The target is serine acetyltransferase from Microbacterium. The site joins an arginine-rich helix near its N-terminus to loops that mix hydrophobic and charged side chains.

Target sequence: MRIMERAMTTPGIRRRLRDARRGLDDDARFLSELAGGQVARSPSLLQGLAHPSLRAGWLFRVASGGGAMGRVARNLLLSWHGCDVSPGARFLGALHLPHPHGVTIGIGVVIGDRVTIYQGVTLGANQAGRYPVIAEHVRIFPQSIVAGAVRVGAGATIGAQSFVSRDVPARAVTHRRAQPQNAVQPDNAVQPQNAVQPHEENR

Starting minibinder, 77 residues: GRRFDPDDVEAFARSGRQPTAEDLEDYRELGALLREMLRERGLADPDRPETSPATYFYVAAKDDELFAAFIEFLRER

Structure prediction before any mutation:
């Protein structure tokens, strides 16, 4: 099918569910790698939907497609996980949701392969309606906000409780800066908050 | 690789549906073309080489100036 025809065509229910199932399978393979084989690499659909992280990932993809099926999936995301997604979000590969709770993904957000999103993360639009693009292997730690036409480069780490409104270079680490009176310089992989909300240095 | 009509690429980038396997392959090709354009024009590549071409295409689609330049680049080919 030509690109124009695909762009102008609404996929049917069967196609949408097949694509969401492919996403669930991608998530399971990634999760299996991360968990040392504790999750089946190719679960049945029922096994996948029984796993909270895989279920949330599946629901995110079904909900992002919109329409009546998307609205039902979005309601289930809200009621079961406290998560939300706007139609038009795009998932380019595997998604890792270690704690699939309180995650909100705005309209038009693009999420690359093998991205990890912790609980309470918001990926959203700014006032101009422009949306983040998250490259592959990015890790976004709890309670962070990435807003606007922000590009988060491959392999970057967004430390907990960060507000990100500017591009993040590949492999860069962002974090909430420590109080100056308690530190000679920002260096604190050993600070107590690193156990729950990891802070990684900005140079 | 596929030949891409600039108007089709713009419509494709603006579609709101979850990408299919075929869509991801097109994104990969478009991202590779974008990197070629940056090299030919001596422009900085904002991402490291390990960023997949598919994701990189979406980086361009969110930057109005870069996307317009890329659409123009496609017209020249």
């Amino acid at each position: 099918m030509r690109i124009m025809e695909r762009a102008m065509t609404t996929p049917g229910i069967r196609r949408r569910l097949r694509d969401a199932r492919r996403g669930l399978d991608d998530d399971a393979r990634f999760l299996s790698e991360l968990a040392g084989g504790q999750v089946a690499r190719s679960p049945s659909l029922l096994q996948g939907l029984a796993h909270p992280s895989l279920r949330a990932g599946w629901l995110f993809r079904v909900a992002s497609g919109g329409g009546a099926m998307g609205r039902v999936a979005r309601n289930l995301l809200l009621s079961w996980h406290g998560c939300d997604v706007s139609p038009g979000a795009r998932f380019l590969g595997a998604l890792h949701l270690p704690h699939p709770h309180g995650v909100t993904i705005g309209i038009g957000v693009v999420i690359g392969d093998r991205v990890t999103i912790y609980q309470g993360v918001t990926l959203g639009a700014n006032q101009a309606g422009r949306y983040p693009v998250i490259a592959e292997h990015v890790r976004i730690f709890p309670q962070s906000i990435v807003a606007g036409a922000v590009r988060v480069g491959a392999g970057a780490t967004i430390g907990a409780q960060s507000f990100v409104s500017r591009d993040v270079p590949a492999r860069a680490v962002t974090h909430r800066r420590a109080q100056p009176q308690n530190a000679v310089q920002p260096d604190n992989a050993v600070q107590p908050q690193n156990a729950v909300q990891p802070h990684e240095e900005n140079r | 690789g596929r030949r891409f009509d600039p108007d089709d690429v713009e419509a494709f980038a603006r579609s709101g549906r979850q990408p299919t396997a075929e869509d991801l392959e097109d994104y990969r090709e478009l991202g590779a073309l974008l990197r070629e354009m940056l090299r030919e024009r001596g422009l900085a590549d904002p991402d490291r080489p390990e960023t997949s071409p598919a994701t990189y295409f979406y980086v361009a689609a969110k930057d109005d100036e870069l996307f317009a330049a890329f659409i123009e680049f496609l017209r020249e080919r």

All structures and binding outcomes here are predictions from scored models, not measurements. Swapped residues belong to the binder, and their contact partners to the target.

## Candidate 1

Ala13's backbone hydrogen-bonds to target Arg90, and Glu22 salt-bridges target Arg6. What do the helix swaps Ala13 to Thr and Glu22 to Asp do?

Result: The score is about level, so the start remains the running best. Thr13 keeps the backbone bond. The shorter Asp22 loses its bridge, perhaps cheaply because binder Asp23 and Asp26 also pair with Arg6.

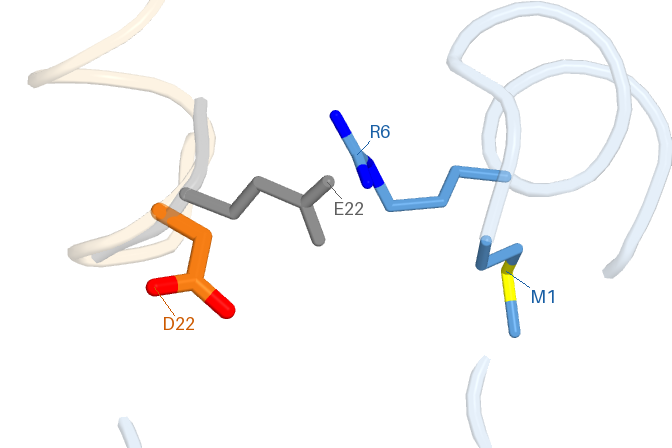
Glu22 to Asp near target Met1 and Arg6, with the old side chain gray, the new orange and the target blue. Throughout, dashed lines are the polar contacts of just the one model drawn; the text goes by what most predictions agree on, which may be fewer bonds.

## Candidate 2

Phe12, in helix 1, rests against target Ile3. Thr55, in helix 3, touches Ala135 and hydrogen-bonds to Glu136. How do Phe12 to Gln and Thr55 to Arg fare?

Result: The calculation disfavors them and finds no reliable pose. Lost hydrophobic packing or crowding by arginine could be responsible.

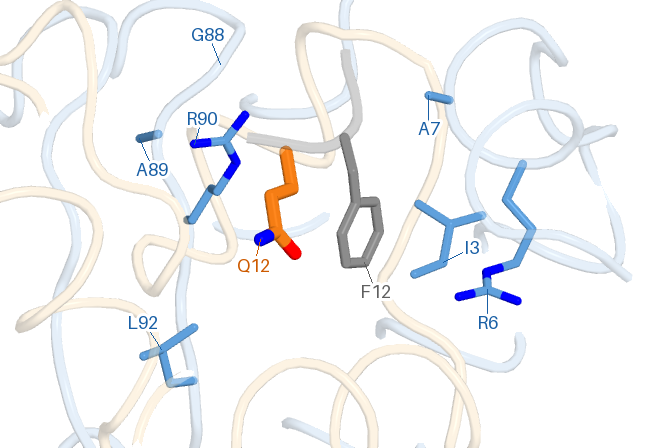
Phe12 to Gln, overlaid on the earlier pose near target Ile3 and Ala7.

## Candidate 3

Binder loop residues Arg2 and Arg17 lie near the like-charged target Arg6, which Arg17 also touches, hydrogen-bonding to its backbone. What follows from Arg2 to Trp and Arg17 to Tyr?

Result: The candidate is predicted to bind worse, and its placement is uncertain. Arg17's hydrogen bond may be worth more than relief from repulsion.

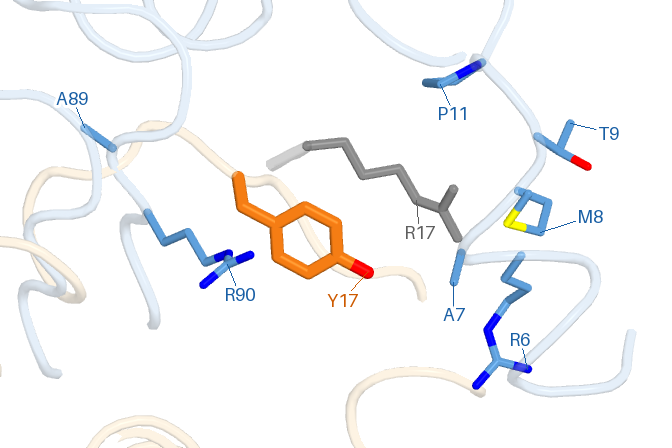
Arg17 to Tyr, overlaid on the earlier pose near target Arg6 and Ala7.

## Candidate 4

Loop residue Thr51 grazes target Ala135, Glu136 and Ala154. What if Thr51 to Arg accompanies Arg17 to Tyr, beside target Arg6?

Result: This pair is inferior by the score, with no dependable pose. Suspicion falls on the recurring Tyr17, though it is not isolated.

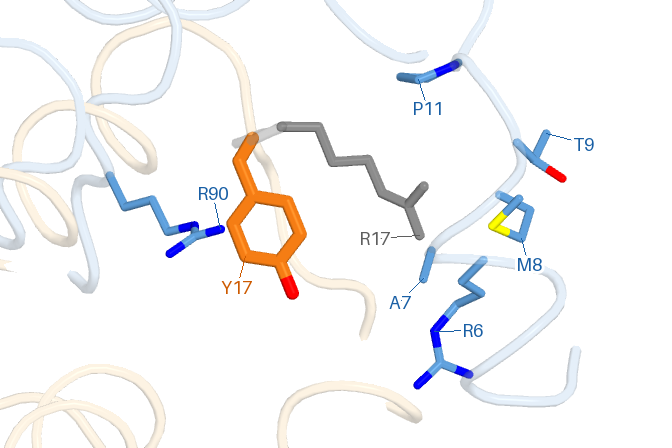
Arg17 to Tyr, overlaid on the earlier pose near target Arg6 and Pro11.

## Candidate 5

Ser15, in helix 1, touches target Ala7, while loop residue Pro49 has no regular partner. What do Ser15 to Tyr and Pro49 to Tyr do?

Result: The modelled interface improves, making this the running best. Tyr49 lies against target Arg151, Gly153 and Asp167, hydrogen-bonds to Asp167 and pairs backbones with Ala154. Tyr15 finds no lasting contact, so the ring and hydroxyl at 49, with a backbone NH that proline lacks, probably explain the gain.

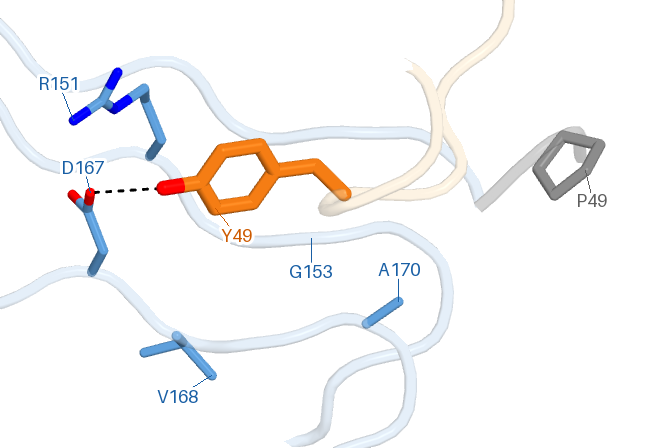
Pro49 to Tyr near target Arg151 and Asp167, with the old binder overlaid on the new pose.

## Candidate 6

Phe12 covers target Ile3 and Ala7, and Tyr49 holds the patch around Asp167. How do Phe12 to Leu and Tyr49 to Leu compare?

Result: Predicted binding is far worse, and no clear pose emerges. Leucine is hydrophobic, but probably cannot replace a broad ring or tyrosine's hydroxyl.

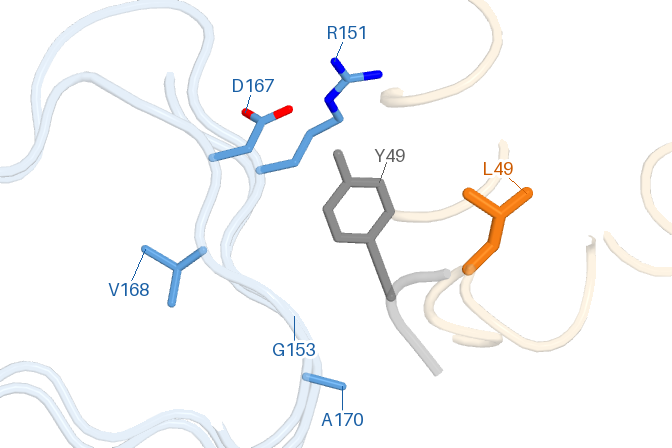
Tyr49 to Leu, overlaid on the earlier pose near target Arg151 and Asp167.

## Candidate 7

Loop residue Asp5 salt-bridges target Arg2, and Leu30, in helix 2, brushes Ile3. What comes of Asp5 to Glu and Leu30 to Val?

Result: The calculation strongly disfavors them, leaving the pose unresolved. The contacts do not explain so large a loss, though valine may suit the helix poorly.

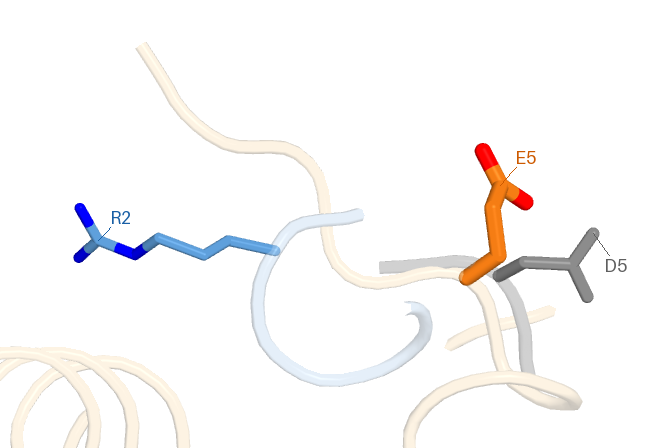
Asp5 to Glu beside target Arg2.

## Candidate 8

Arg17 bonds to target Arg6's backbone, while loop residue Glu50 touches Ala170 and salt-bridges Arg171. What about Arg17 to Tyr with Glu50 to Phe?

Result: The candidate is far inferior by the score and cannot be reliably placed. Phenylalanine cannot form the salt bridge, which may compound the loss of Arg17.

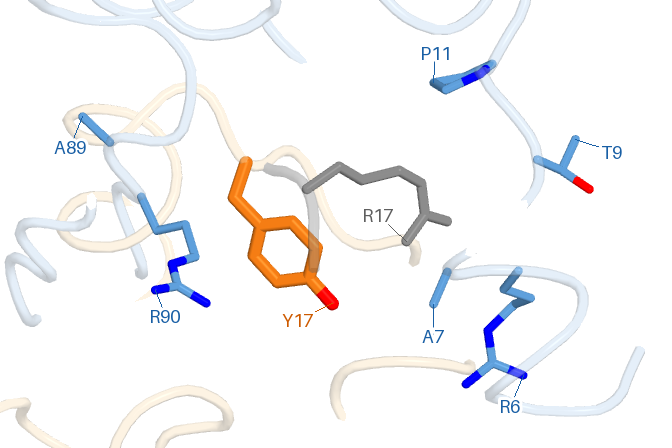
Arg17 to Tyr, overlaid on the earlier pose near target Arg6 and Arg90.

## Candidate 9

Asp5 pairs with target Arg2, and Arg17 with target Arg6's backbone. What happens with Asp5 to Asn and Arg17 to Lys?

Result: Predicted binding is essentially unchanged, and the running best stays. Asn5 loses the bridge, but Lys17 keeps the hydrogen bond, suggesting that another long, positive donor serves. The pose shifts, trading some Tyr49 contacts for packing by binder Ala54 and Phe57.

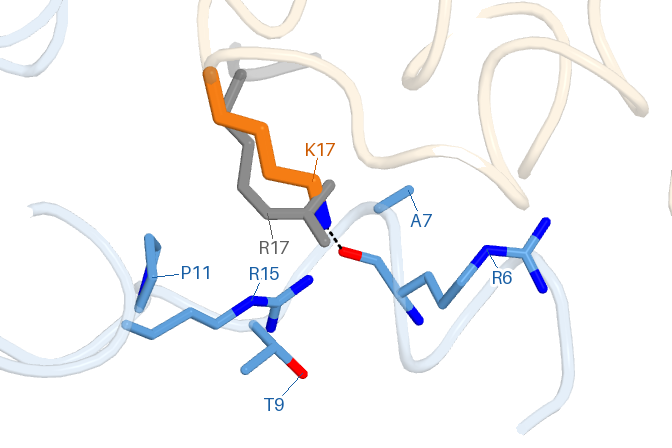
Arg17 to Lys near target Arg6 and Arg15.

## Candidate 10

Arg17 bonds to target Arg6, and Thr20, in the same loop, touches target Arg15. How do Arg17 to Gln and Thr20 to Ile fare?

Result: They are heavily disfavored by the calculation, with no settled pose. Glutamine may be too short to replace arginine, though isoleucine could also be costly.

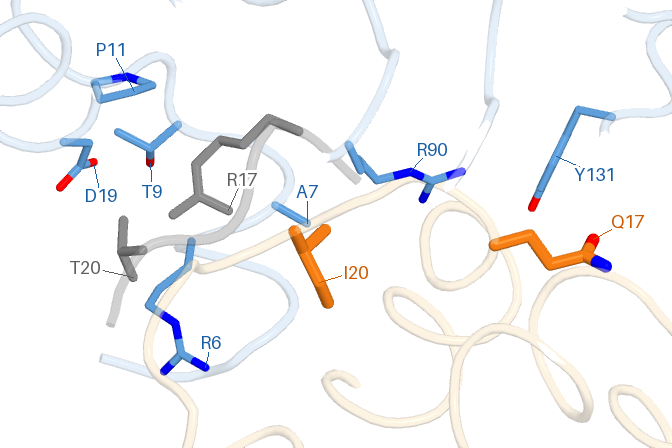
Arg17 to Gln and Thr20 to Ile, overlaid on the earlier pose near target Arg6 and Asp19.

## Candidate 11

In helix 1, Asp7 has no consistent partner, while Phe12 meets target Ile3 and Ala7. What do Asp7 to Glu and Phe12 to Pro do?

Result: The candidate is predicted to bind much worse and lacks a trustworthy pose. Proline removes the aromatic ring and probably disrupts the helix.

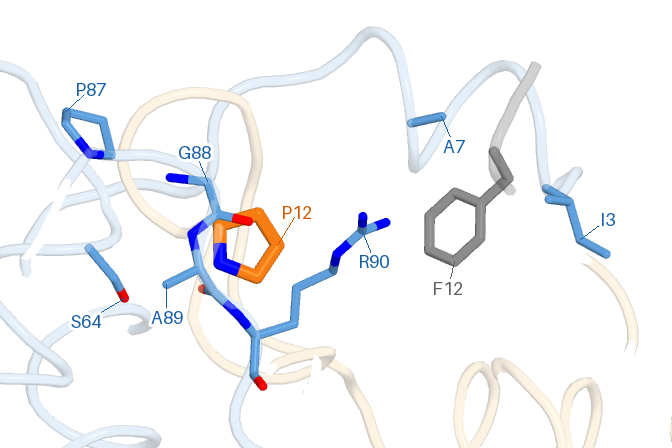
Phe12 to Pro, overlaid on the earlier pose near target Ile3 and Ala7.

## Candidate 12

Loop residue Gln18 touches target Phe91 and bonds to its backbone. Lys62, in helix 3, does likewise with Tyr131 and also touches Val133, Ala149 and Arg151. What follows from Gln18 to Asn and Lys62 to Asn?

Result: The pair is far superior by the score and joins the running best. Both asparagines keep those hydrogen bonds. Target Arg130 gains a bond with Asn62's backbone and a salt bridge with binder Asp64. Removing lysine's charge may ease that arginine's approach, but neither swap is tested alone.

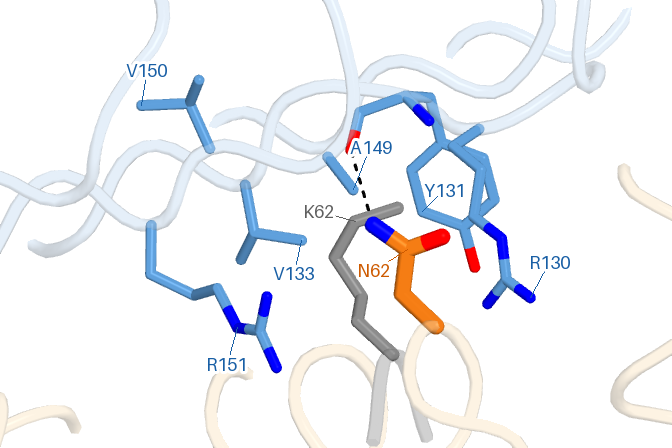
Lys62 to Asn near target Arg130 and Tyr131.

## Candidate 13

Asn18 hydrogen-bonds to target Phe91's backbone, and loop residue Ser52 to Glu136. What about Asn18 to Phe with Ser52 to Lys?

Result: Predicted binding falls sharply, with no convincing pose. Both positions may need compact hydrogen-bonding groups, even though lysine complements glutamate's charge.

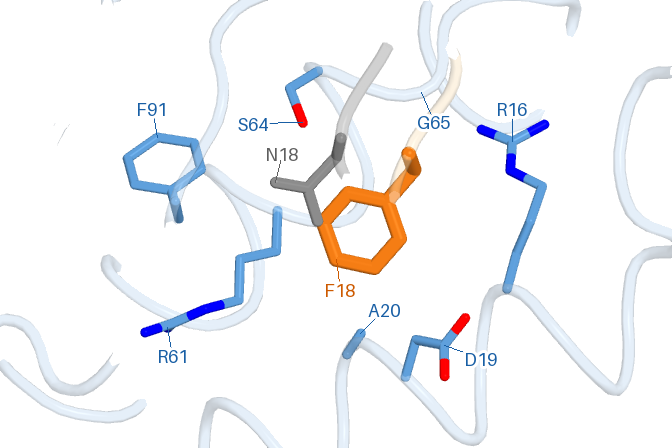
Asn18 to Phe, overlaid on the earlier pose near target Ser64 and Phe91.

## Candidate 14

Tyr15 now touches target Met8, while Tyr27, in helix 2, has no stable contact. How do Tyr15 to Ser and Tyr27 to Leu compare?

Result: The calculation favors them, and both carry forward. Ser15 only grazes target Ala7, and Leu27 grazes Ile3. Binder Asn18 gains a hydrogen bond to Ser64 and packing against Arg90, while binder Phe4 and Asp8 leave Ile3 and Glu22 loses its Arg6 bridge. Smaller side chains may let the binder settle differently.

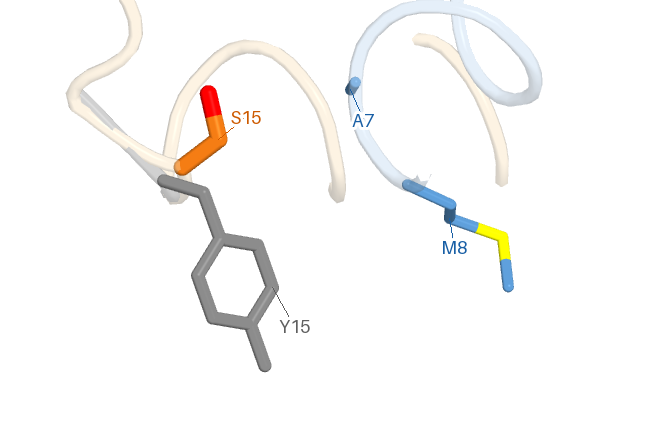
Tyr15 to Ser near target Ala7 and Met8.

## Candidate 15

Arg17 bonds to target Arg6 and touches Ala7, while loop residue Pro19 sits against Arg90 and Leu92. What comes of Arg17 to Trp and Pro19 to Tyr?

Result: The candidate is far inferior by the score, its placement uncertain. Two bulky rings may distort a closely fitted loop.

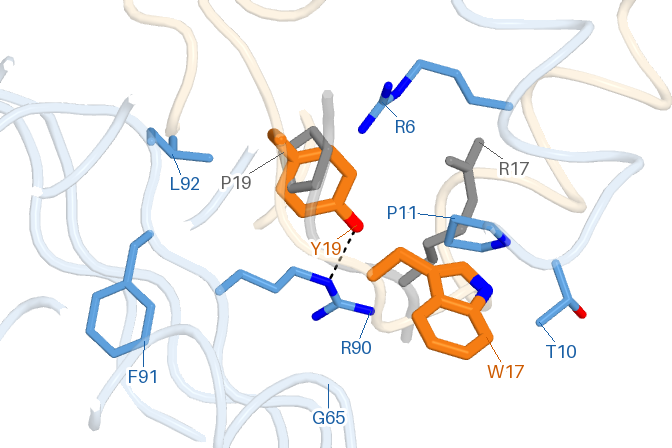
Arg17 to Trp and Pro19 to Tyr near target Arg6, Arg90 and Leu92.

## Candidate 16

Loop residue Arg3 has no regular partner, while Asn18 bonds to target Ser64 and Phe91. What do Arg3 to Gln and Asn18 to Met do?

Result: The modelled interface deteriorates greatly. Met18 touches target Arg61 but makes neither hydrogen bond, a likely cause. The pose shifts, and binder Asp23 and Asp26 lose their bridges to Arg6.

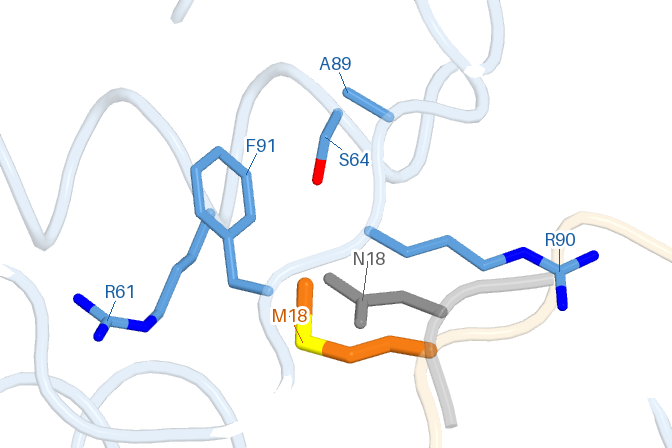
Asn18 to Met near target Arg61, Ser64 and Phe91.

## Candidate 17

Asn18 links target Ser64 and Phe91, while Thr55 touches Ala135 and bonds to Glu136. How do Asn18 to Glu and Thr55 to His fare?

Result: The candidate is predicted to bind far worse. Glu18 keeps only the Ser64 bond. His55 touches more of the target and bonds to Ile134's backbone, but its Glu136 bond is gone, as is one from binder Ser52. The added packing apparently cannot repay these polar losses.

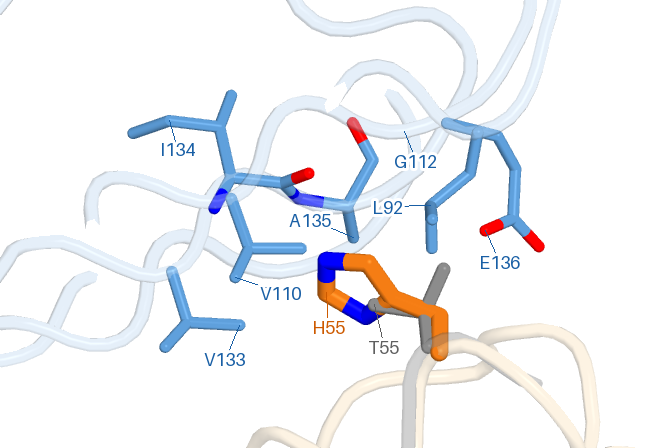
Thr55 to His near target Ile134, Ala135 and Glu136.

## What the predictions favor

Candidate 14 is the overall best, predicted to bind far better than the start. It carries Gln18 to Asn, Tyr27 to Leu, Pro49 to Tyr and Lys62 to Asn, with position 15 back at serine.

Final sequence: GRRFDPDDVEAFARSGRNPTAEDLEDLRELGALLREMLRERGLADPDRYETSPATYFYVAANDDELFAAFIEFLRER

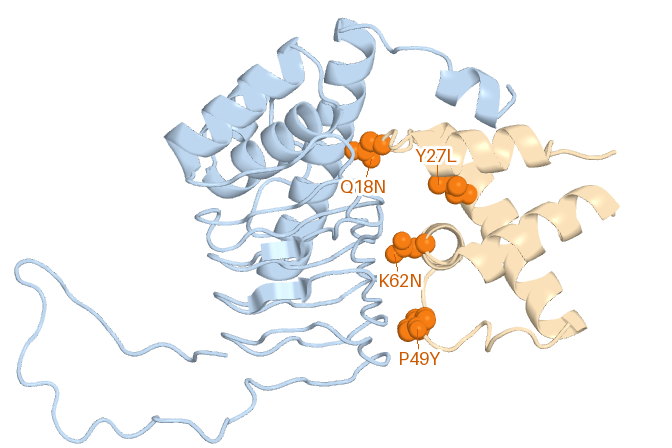
The final complex, target pale blue and binder pale orange, with side chains that differ from the start as orange spheres.

Against the target's N-terminal helix, the predictions favor an aromatic ring at binder position 12, a long positive donor at 17, and acids at 23 and 26 facing target Arg6. Nearby, they favor a compact amide at 18 for target Ser64 and Phe91, with binder Pro19, Leu24 and Tyr58 covering target Leu92.

Along the target's later loops, they favor tyrosine at 49 facing Asp167, an acid at 50 facing Arg171, and small hydroxyl side chains at 52 and 55 facing Glu136. A neutral amide at 62 and an acid at 64 suit target Tyr131 and Arg130.

Because the swaps come in pairs, these preferences are inferences. The calculations argue against removing the rings at 12 and 49, putting aromatics at 17, or crowding the compact polar positions 18, 52 and 55.